The target is a VapC family toxin from a gammaproteobacterial type II toxin-antitoxin system: MSGRIVADTSVFLAVALAEPERDWIVEVTADCTVLAPEVLPFEIGNALSAMVRRNRLTGDEALGVLECVRQIPVHLVPVDIDKALSLATEFNIYAYDAYFLQSAWRFSCPLLTLDKGMRRIADHLGVRMIRR

We start from this nanobody, numbered sequentially along its chain: QVQLQESGGGLVQPGGSLRLSCAASGSSFRITYTGWYRQAPGKQREQVATILGKIDIKYADSVKGRFTISRDNAKNTVYLQMNSLKPEDTAVYYCNARARSPNGEVYTSWGQGTQVTVSS

In silico complex, binder last:
Amino acid sequence: MSGRIVADTSVFLAVALAEPERDWIVEVTADCTVLAPEVLPFEIGNALSAMVRRNRLTGDEALGVLECVRQIPVHLVPVDIDKALSLATEFNIYAYDAYFLQSAWRFSCPLLTLDKGMRRIADHLGVRMIRR
Amino acid sequence: QVQLQESGGGLVQPGGSLRLSCAASGSSFRITYTGWYRQAPGKQREQVATILGKIDIKYADSVKGRFTISRDNAKNTVYLQMNSLKPEDTAVYYCNARARSPNGEVYTSWGQGTQVTVSS
């Protein structure tokens, strides 16, 4: 796969936490420019803090994972909040999901996600996806 | 399944205008995505103008400022206003729509196409 893709929070966490999907993600993105909406770092922070609250990580481990995420190449792109919010309210999805979906659609590139809910929404909206 | 019928194509001189219509009909459906594509002889079909949801519109770079997509929900019709036409706009124009049936099935329908020819 060459060209541009949009990756969501699940992809970055899977790489940084060395989840089973990591090797596949690295392989399919090897020749790609990876994009994400500029909210991505805040979504990563939210996800890591939730893991600490559930006792899956200590605070020090969460900071270590955040540093790993920083080493993953990504181009952060501006969010068109009006269009994303319109999409979110029309299709009853969270705005944060809409930022990623709208970005993939806007830049005419596929979405990479490990989240089954996100894949269902992308299929409904006609946003292309990278499939395993 | 939604059925789409294009109309409004024809022969026009460079600099002229045309308005294409795409009428949607069929059983109960909800459209999430609709738009116009074109295919010139020997070339691949390309996106011209699309609408995702209510307000998210995307144009091909080659038509920005000259073409306008719009729709009339009361008539279930999508329009493409084409101004300042050029010979390179010559193509068969197709509309499509991505829709959800009442039973939850998601699908994409295409029209049959309408010819636009721009020449002296």
């Amino acid at each position: 796969m060459s060209g541009r893709i949009v990756a969501d929070t699940s992809v970055f966490l899977a790489v940084a936490l060395a989840e089973p999907e990591r090797d596949w993600i690295v392989e399919v993105t090897a020749d790609c420019t990876v994009l994400a909406p500029e909210v991505l770092p805040f979504e990563i922070g939210n996800a890591l803090s939730a893991m600490v609250r559930r006792n899956r990580l200590t605070g020090d481990e969460a900071l270590g994972v955040l540093e790993c995420v920083r080493q993953i190449p990504v181009h952060l792109v501006p969010v068109d909040i009006d269009k994303a919010l319109s999409l979110a309210t029309e299709f009853n999805i969270y705005a944060y999901d809409a930022y990623f979906l709208q970005s993939a659609w806007r830049f005419s590139c596929p979405l990479l996600t490990l989240d089954k809910g996100m894949r269902r929404i992308a299929d409904h909206l006609g946003v292309r996806m990278i499939r395993r | 399944q939604v059925q789409l019928q294009e109309s409004g194509g024809g022969l026009v001189q460079p600099g002229g205008s045309l308005r294409l219509s795409c009428a949607a009909s069929g059983s109960s459906f909800r459209i999430t995505y609709t738009g116009w594509y074109r295919q010139a002889p020997g070339k691949q079909r390309e996106q011209v103008a699309t609408i995702l949801g209510k307000i998210d519109i995307k144009y091909a770079d080659s038509v920005k400022g000259r073409f306008t997509i719009s729709r009339d929900n009361a008539k279930n019709t999508v329009y493409l206003q084409m101004n300042s036409l050029k010979p390179e706009d010559t193509a068969v124009y197709y509309c499509n729509a991505r829709a959800r049936s009442p039973n939850g099935e998601v699908y994409t329908s295409w029209g049959q196409g309408t010819q636009v020819t721009v020449s002296s």

The site is mostly helical. The binder's CDR2 lies against target residues K83, S86, L87, E90, Q102, W105 and S108. CDR1 reaches the target's E90, F91, W105 and H124, and CDR3 meets its D123, H124 and G126. Every structure and change in binding you will see is computed, with nothing measured. Each design modifies the baseline, our best binder so far, and is compared with it.

## Design 1: positions 33 and 104

The binder receives Y33→V and G104→D, and what follows is a predicted gain in binding. In CDR1, Y33 packs against the target's W105, whereas the smaller valine only grazes its L125. In CDR3, aspartate brushes target H124 where glycine had no lasting contact. These light contacts don't explain the gain. Both substitutions enter the baseline.

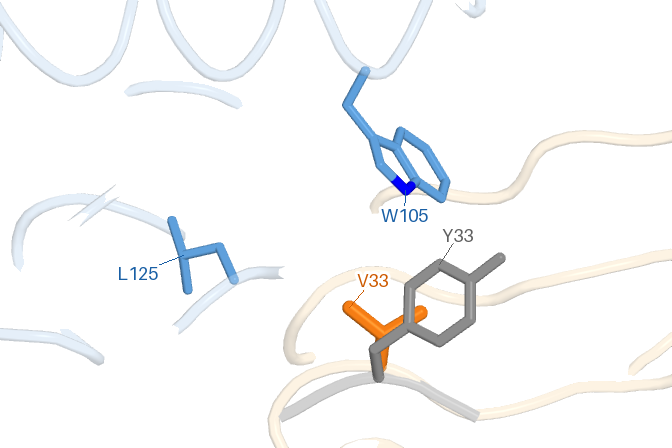
Y33→V beside W105 and L125, with the old side chain gray, the new one orange and target residues blue. In every panel, a dashed line is a polar contact in that particular model; only those that persist from model to model count as bonds in the text.

## Design 2: positions 32 and 52

Now look at T32→R with L52→Q: the prediction is much weaker binding. No reliable pose emerges, so we know only what we gave up. T32 touches the target's F91 and L125 and hydrogen-bonds to its H124 backbone, while L52 nestles against its L87, W105 and L125. Polar replacements plausibly suit these greasy surfaces poorly.

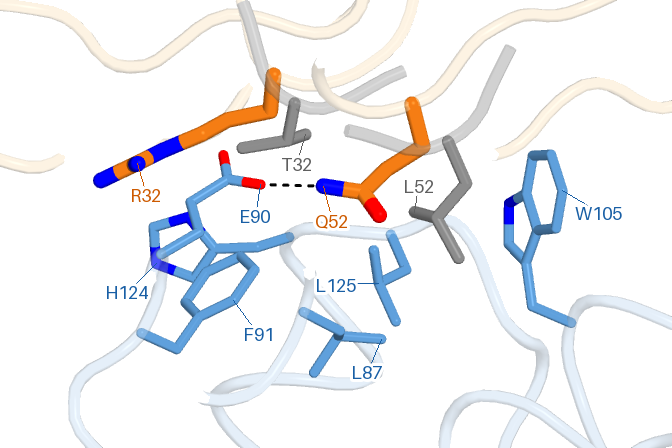
L52→Q and T32→R among target residues including L87, F91, W105 and L125.

## Design 3: positions 32 and 56

With T32→I and D56→W, predicted affinity falls sharply. Again the binder cannot be placed with confidence. D56 forms a salt bridge with target K83 and a hydrogen bond with target Q102. Tryptophan may be too bulky there, although this pair alone cannot assign blame.

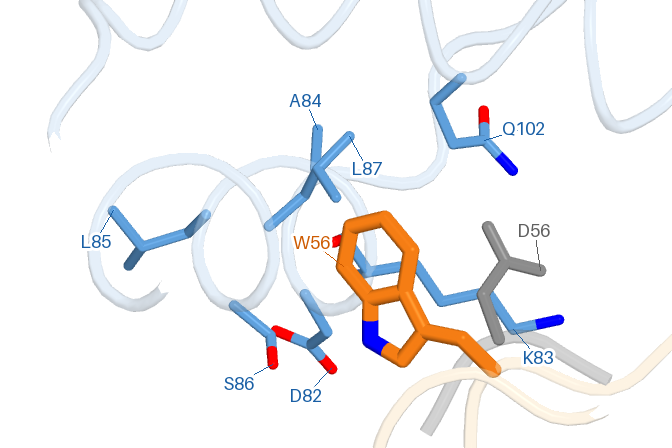
D56→W near target K83, L87 and Q102, with the variant laid onto the earlier pose.

## Design 4: positions 32 and 56

The T32→L, D56→Q variant is expected to bind about as well as the baseline. Leucine keeps the contact with target F91, and glutamine still rests on target K83 and W105. Both lose their predecessors' polar bonds, but binder R30 pairs with target E90 and binder R98 bonds to the target's H124 backbone, perhaps compensating. We keep the baseline.

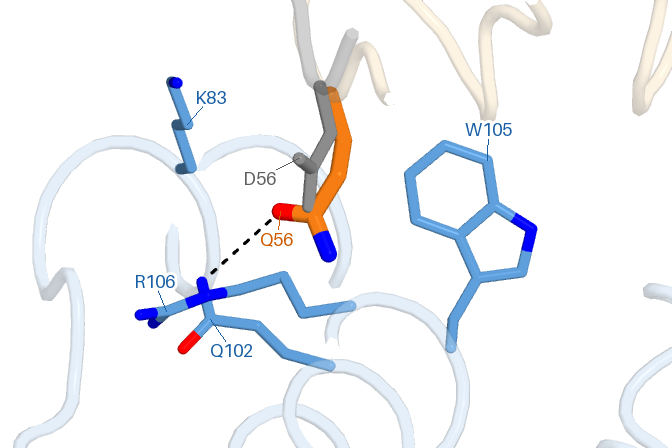
D56→Q beside target K83, Q102, W105 and R106.

## Design 5: positions 54 and 100

We introduce K54→R and R100→N, with no net effect on predicted binding. R54 keeps lysine's backbone hydrogen bond to target E90 and adds a salt bridge. The shorter N100 largely lets go of target H124. Gain and loss may cancel, and neither substitution is kept.

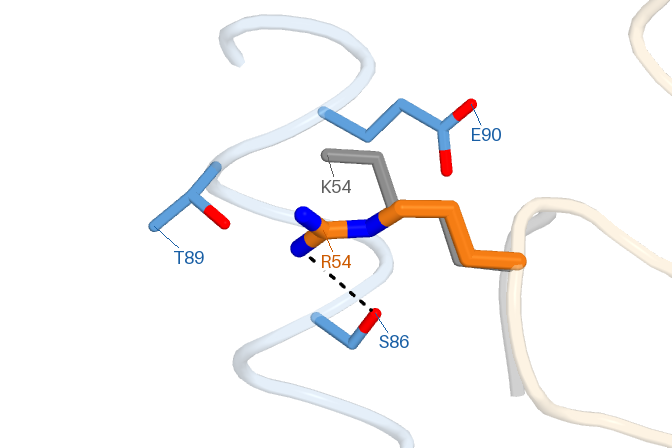
K54→R beside target S86, T89 and E90.

## Design 6: positions 52 and 55

For L52→F with I55→R, the computed verdict is greatly reduced binding. There is no dependable pose to inspect. Phenylalanine may crowd leucine's place between target L87 and W105. Arginine also puts a positive charge where I55 lay against target K83 and S86, so either could be responsible.

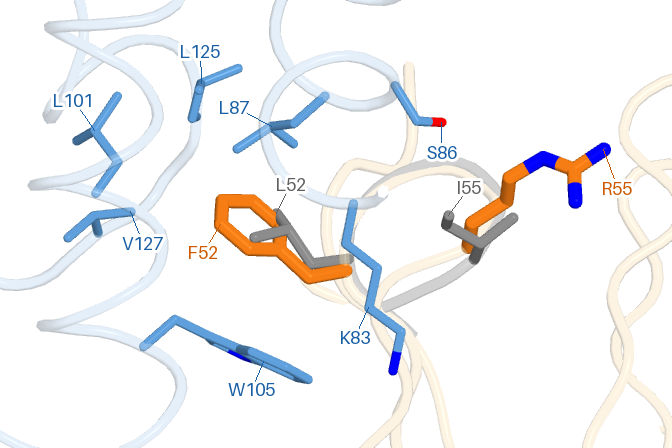
L52→F and I55→R among target residues including K83, S86, L87 and W105.

## Design 7: positions 30 and 32

Under R30→S and T32→I, predicted affinity holds level. R30 only skims the target's E90 and F91 in this baseline, so serine has little to lose. I32 preserves threonine's packing on target F91 and L125, without its hydrogen bond. The baseline stays, but isoleucine's tolerance here makes D56→W the likelier culprit in design 3.

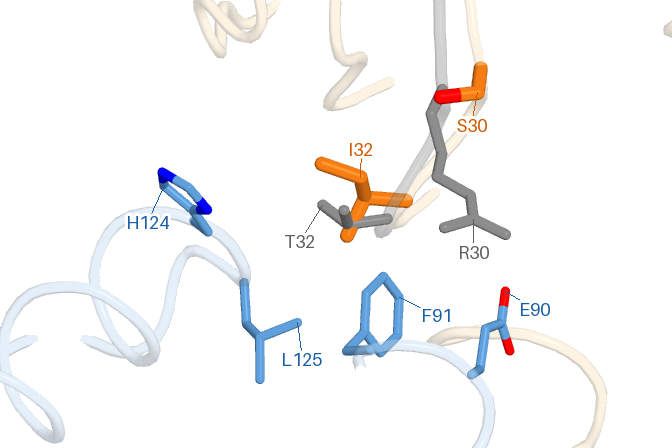
T32→I and R30→S near target E90, F91, H124 and L125.

## Design 8: positions 55 and 100

The I55→G, R100→Y variant is predicted to bind better. Glycine trades side-chain packing for a backbone hydrogen bond to target K83. Tyrosine, like arginine, lies against target H124, and its ring may suit histidine better. Meanwhile binder D56 switches its salt bridge from target K83 to target R106, and binder K54 releases target E90. We cannot divide the credit, and both substitutions go forward.

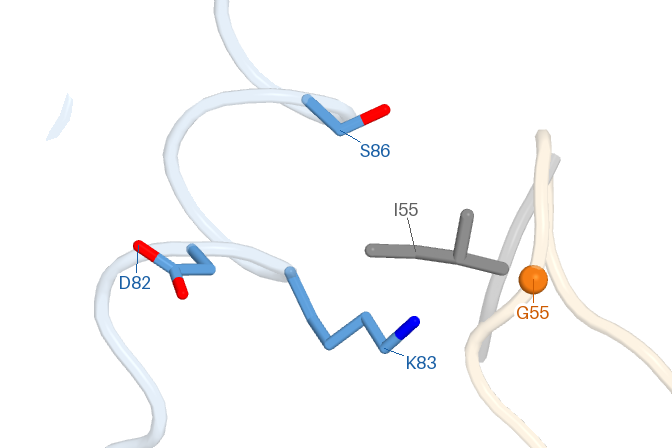
I55→G beside target D82, K83 and S86.

## Design 9: positions 32 and 57

Next come T32→H and I57→E, which impair predicted binding. Histidine keeps the packing on target F91 and H124 and hydrogen-bonds to target E90 and H124. Position 57 barely reaches target W105 either way. These contacts look favorable and don't account for the loss.

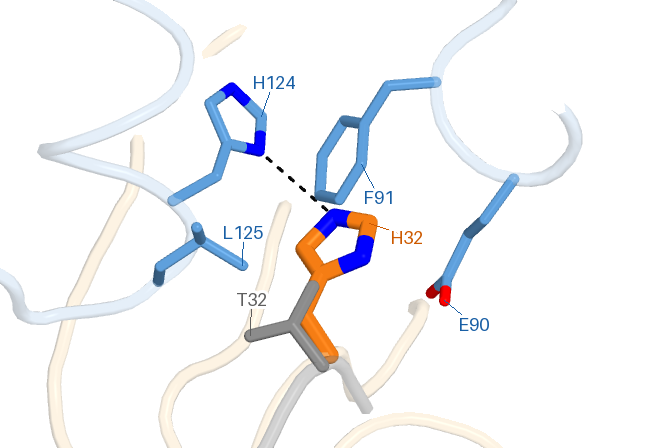
T32→H among target E90, F91, H124 and L125.

## Design 10: positions 53 and 100

Consider G53→R with Y100→R: the model calls for weaker binding. R53 gains a salt bridge with target E90, which glycine hardly touched, and R100 still meets target H124. However, binder T32 loses its packing on target F91 and H124. A new salt bridge evidently guarantees nothing.

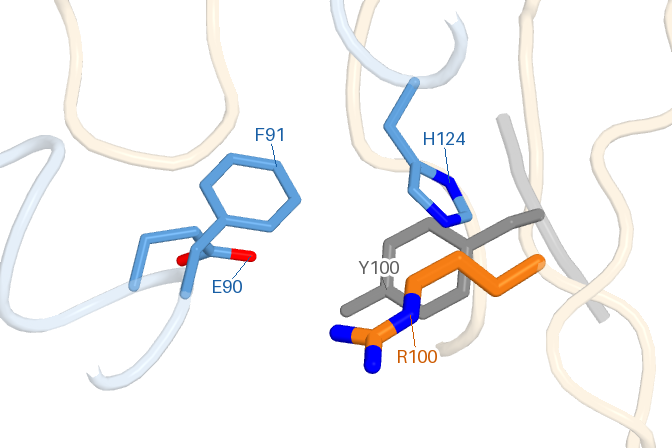
Y100→R with target E90, F91 and H124.

## Design 11: positions 57 and 106

With I57→E and V106→T, predicted affinity stays about the same. E57 drifts out of contact. Threonine retains valine's packing on target H124, and its hydroxyl allows a hydrogen bond to target D123. Neither is kept, but E57 seems tolerable here, casting suspicion on H32 in design 9.

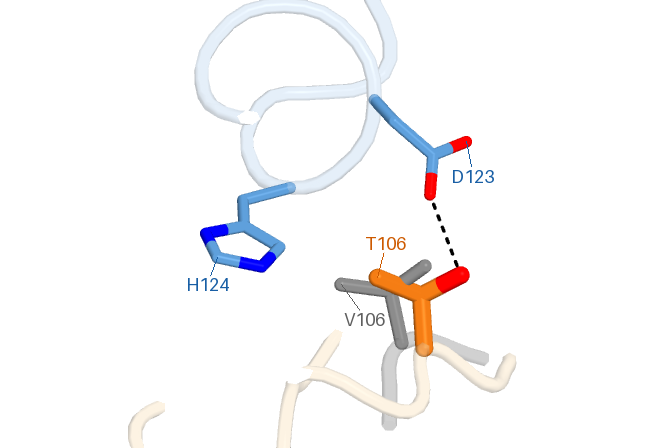
V106→T beside target D123 and H124.

## Design 12: positions 32 and 56

The T32→D, D56→N variant is expected to bind more tightly. D32 gives up threonine's contacts, only brushing target F91. Neutral N56 loses the salt bridge to target R106, but keeps its packing and hydrogen-bonds to target Q102 and the K83 backbone. An amide can both donate and accept hydrogen bonds, and asparagine may fit where the longer glutamine made none. Binder R30 and K54 also engage target E90, so credit is uncertain. This becomes the baseline.

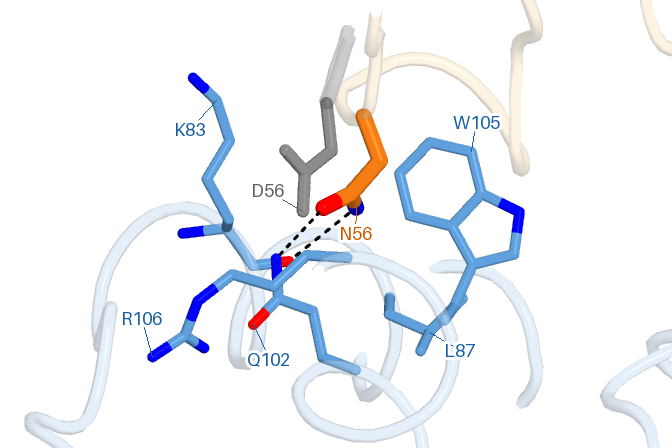
D56→N among target K83, L87, Q102, W105 and R106.

## Design 13: positions 57 and 100

We combine I57→E with Y100→R, and a large predicted loss follows. Position 57 remains peripheral. Y100 now packs on target H124 and bonds to its backbone; arginine abandons both for target D123. Binder R30 also loses target E90 and F91. Since E57 was tolerated earlier, I suspect the missing tyrosine.

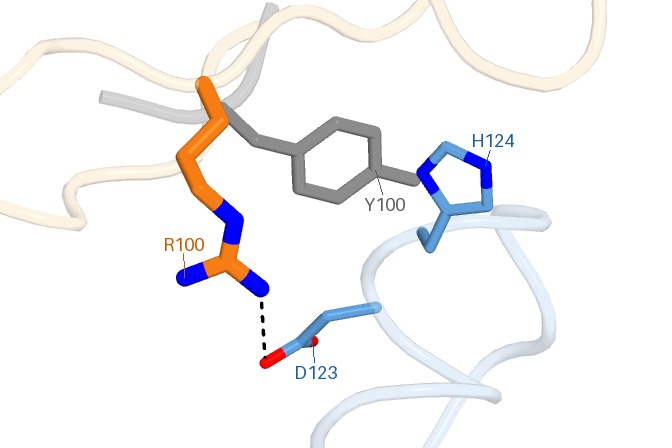
Y100→R near target D123 and H124, with the old binder laid onto the new pose.

## Design 14: positions 32 and 100

For D32→H with Y100→R, the prediction is reduced binding. H32 gains packing on target F91 and a bond to the target's H124 backbone. But R100 scarcely touches that histidine, and binder R98 loses its hold on target H124, L125 and G126. Weakened CDR3 contacts may outweigh what CDR1 adds.

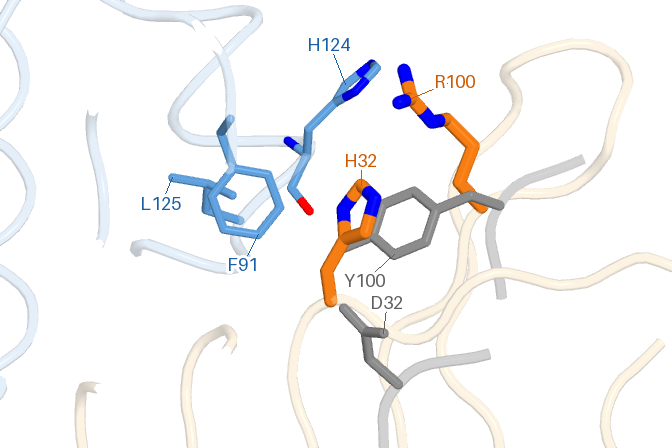
D32→H and Y100→R near target F91, H124 and L125, with the old binder laid onto the new pose.

## Design 15: positions 32 and 53

With D32→H and G53→R, predicted affinity goes down. Histidine again makes more contact than aspartate, with target F91 and H124, while R53 merely grazes target E90. Binder R30 loses target E90 and F91, and binder L52 loses target L87. The larger side chains may be displacing useful neighbors.

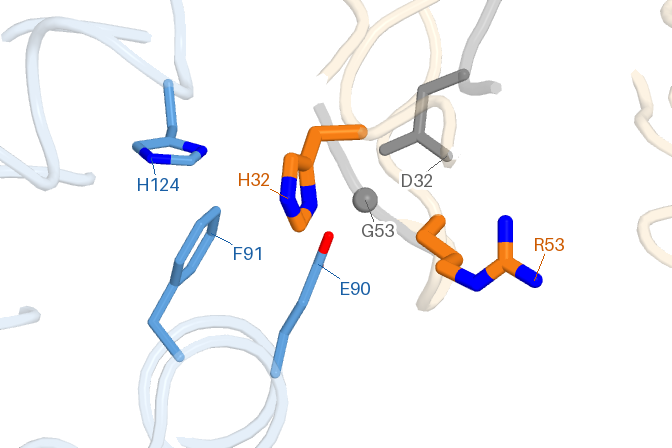
D32→H and G53→R near target E90, F91 and H124.

## What the target wants

The best binder is design 12, carrying T32→D, Y33→V, I55→G, D56→N, R100→Y and G104→D: QVQLQESGGGLVQPGGSLRLSCAASGSSFRIDVTGWYRQAPGKQREQVATILGKGNIKYADSVKGRFTISRDNAKNTVYLQMNSLKPEDTAVYYCNARAYSPNDEVYTSWGQGTQVTVSS

It is predicted to bind far better than the start, with moderate confidence in the modelled interface.

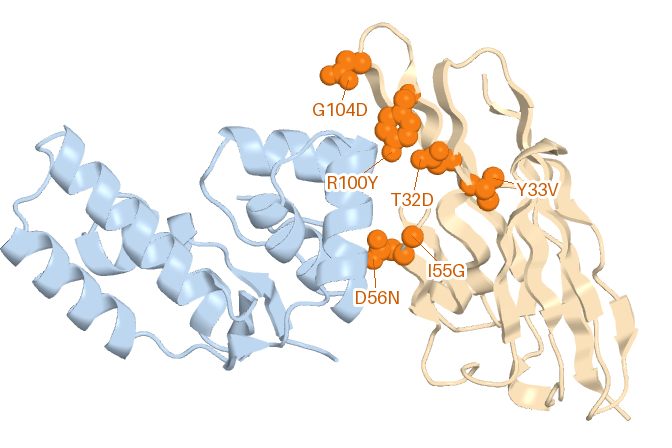
The final complex, with the target pale blue, the binder pale orange and side chains that differ from the start as orange spheres.

In CDR2, the predictions favor leucine at 52 against the target's L87, W105 and L125, glycine at 53 and 55, and a compact amide at 56 bonding to its K83 backbone and Q102. Binder K58 holds target W105 and S108, while R30 and K54 meet target E90. In CDR3, they favor tyrosine at 100 against target H124, supported by binder V106 and by R98 bonding to the target backbone.

They disfavor replacing L52, tryptophan at 56, arginine at 53 or 55, histidine or arginine at 32, and returning Y100 to arginine. Because substitutions always came in pairs, these remain inferences. Overall, the predictions favor preserving the hydrophobic packing and backbone hydrogen bonds over adding bulk or extra salt bridges.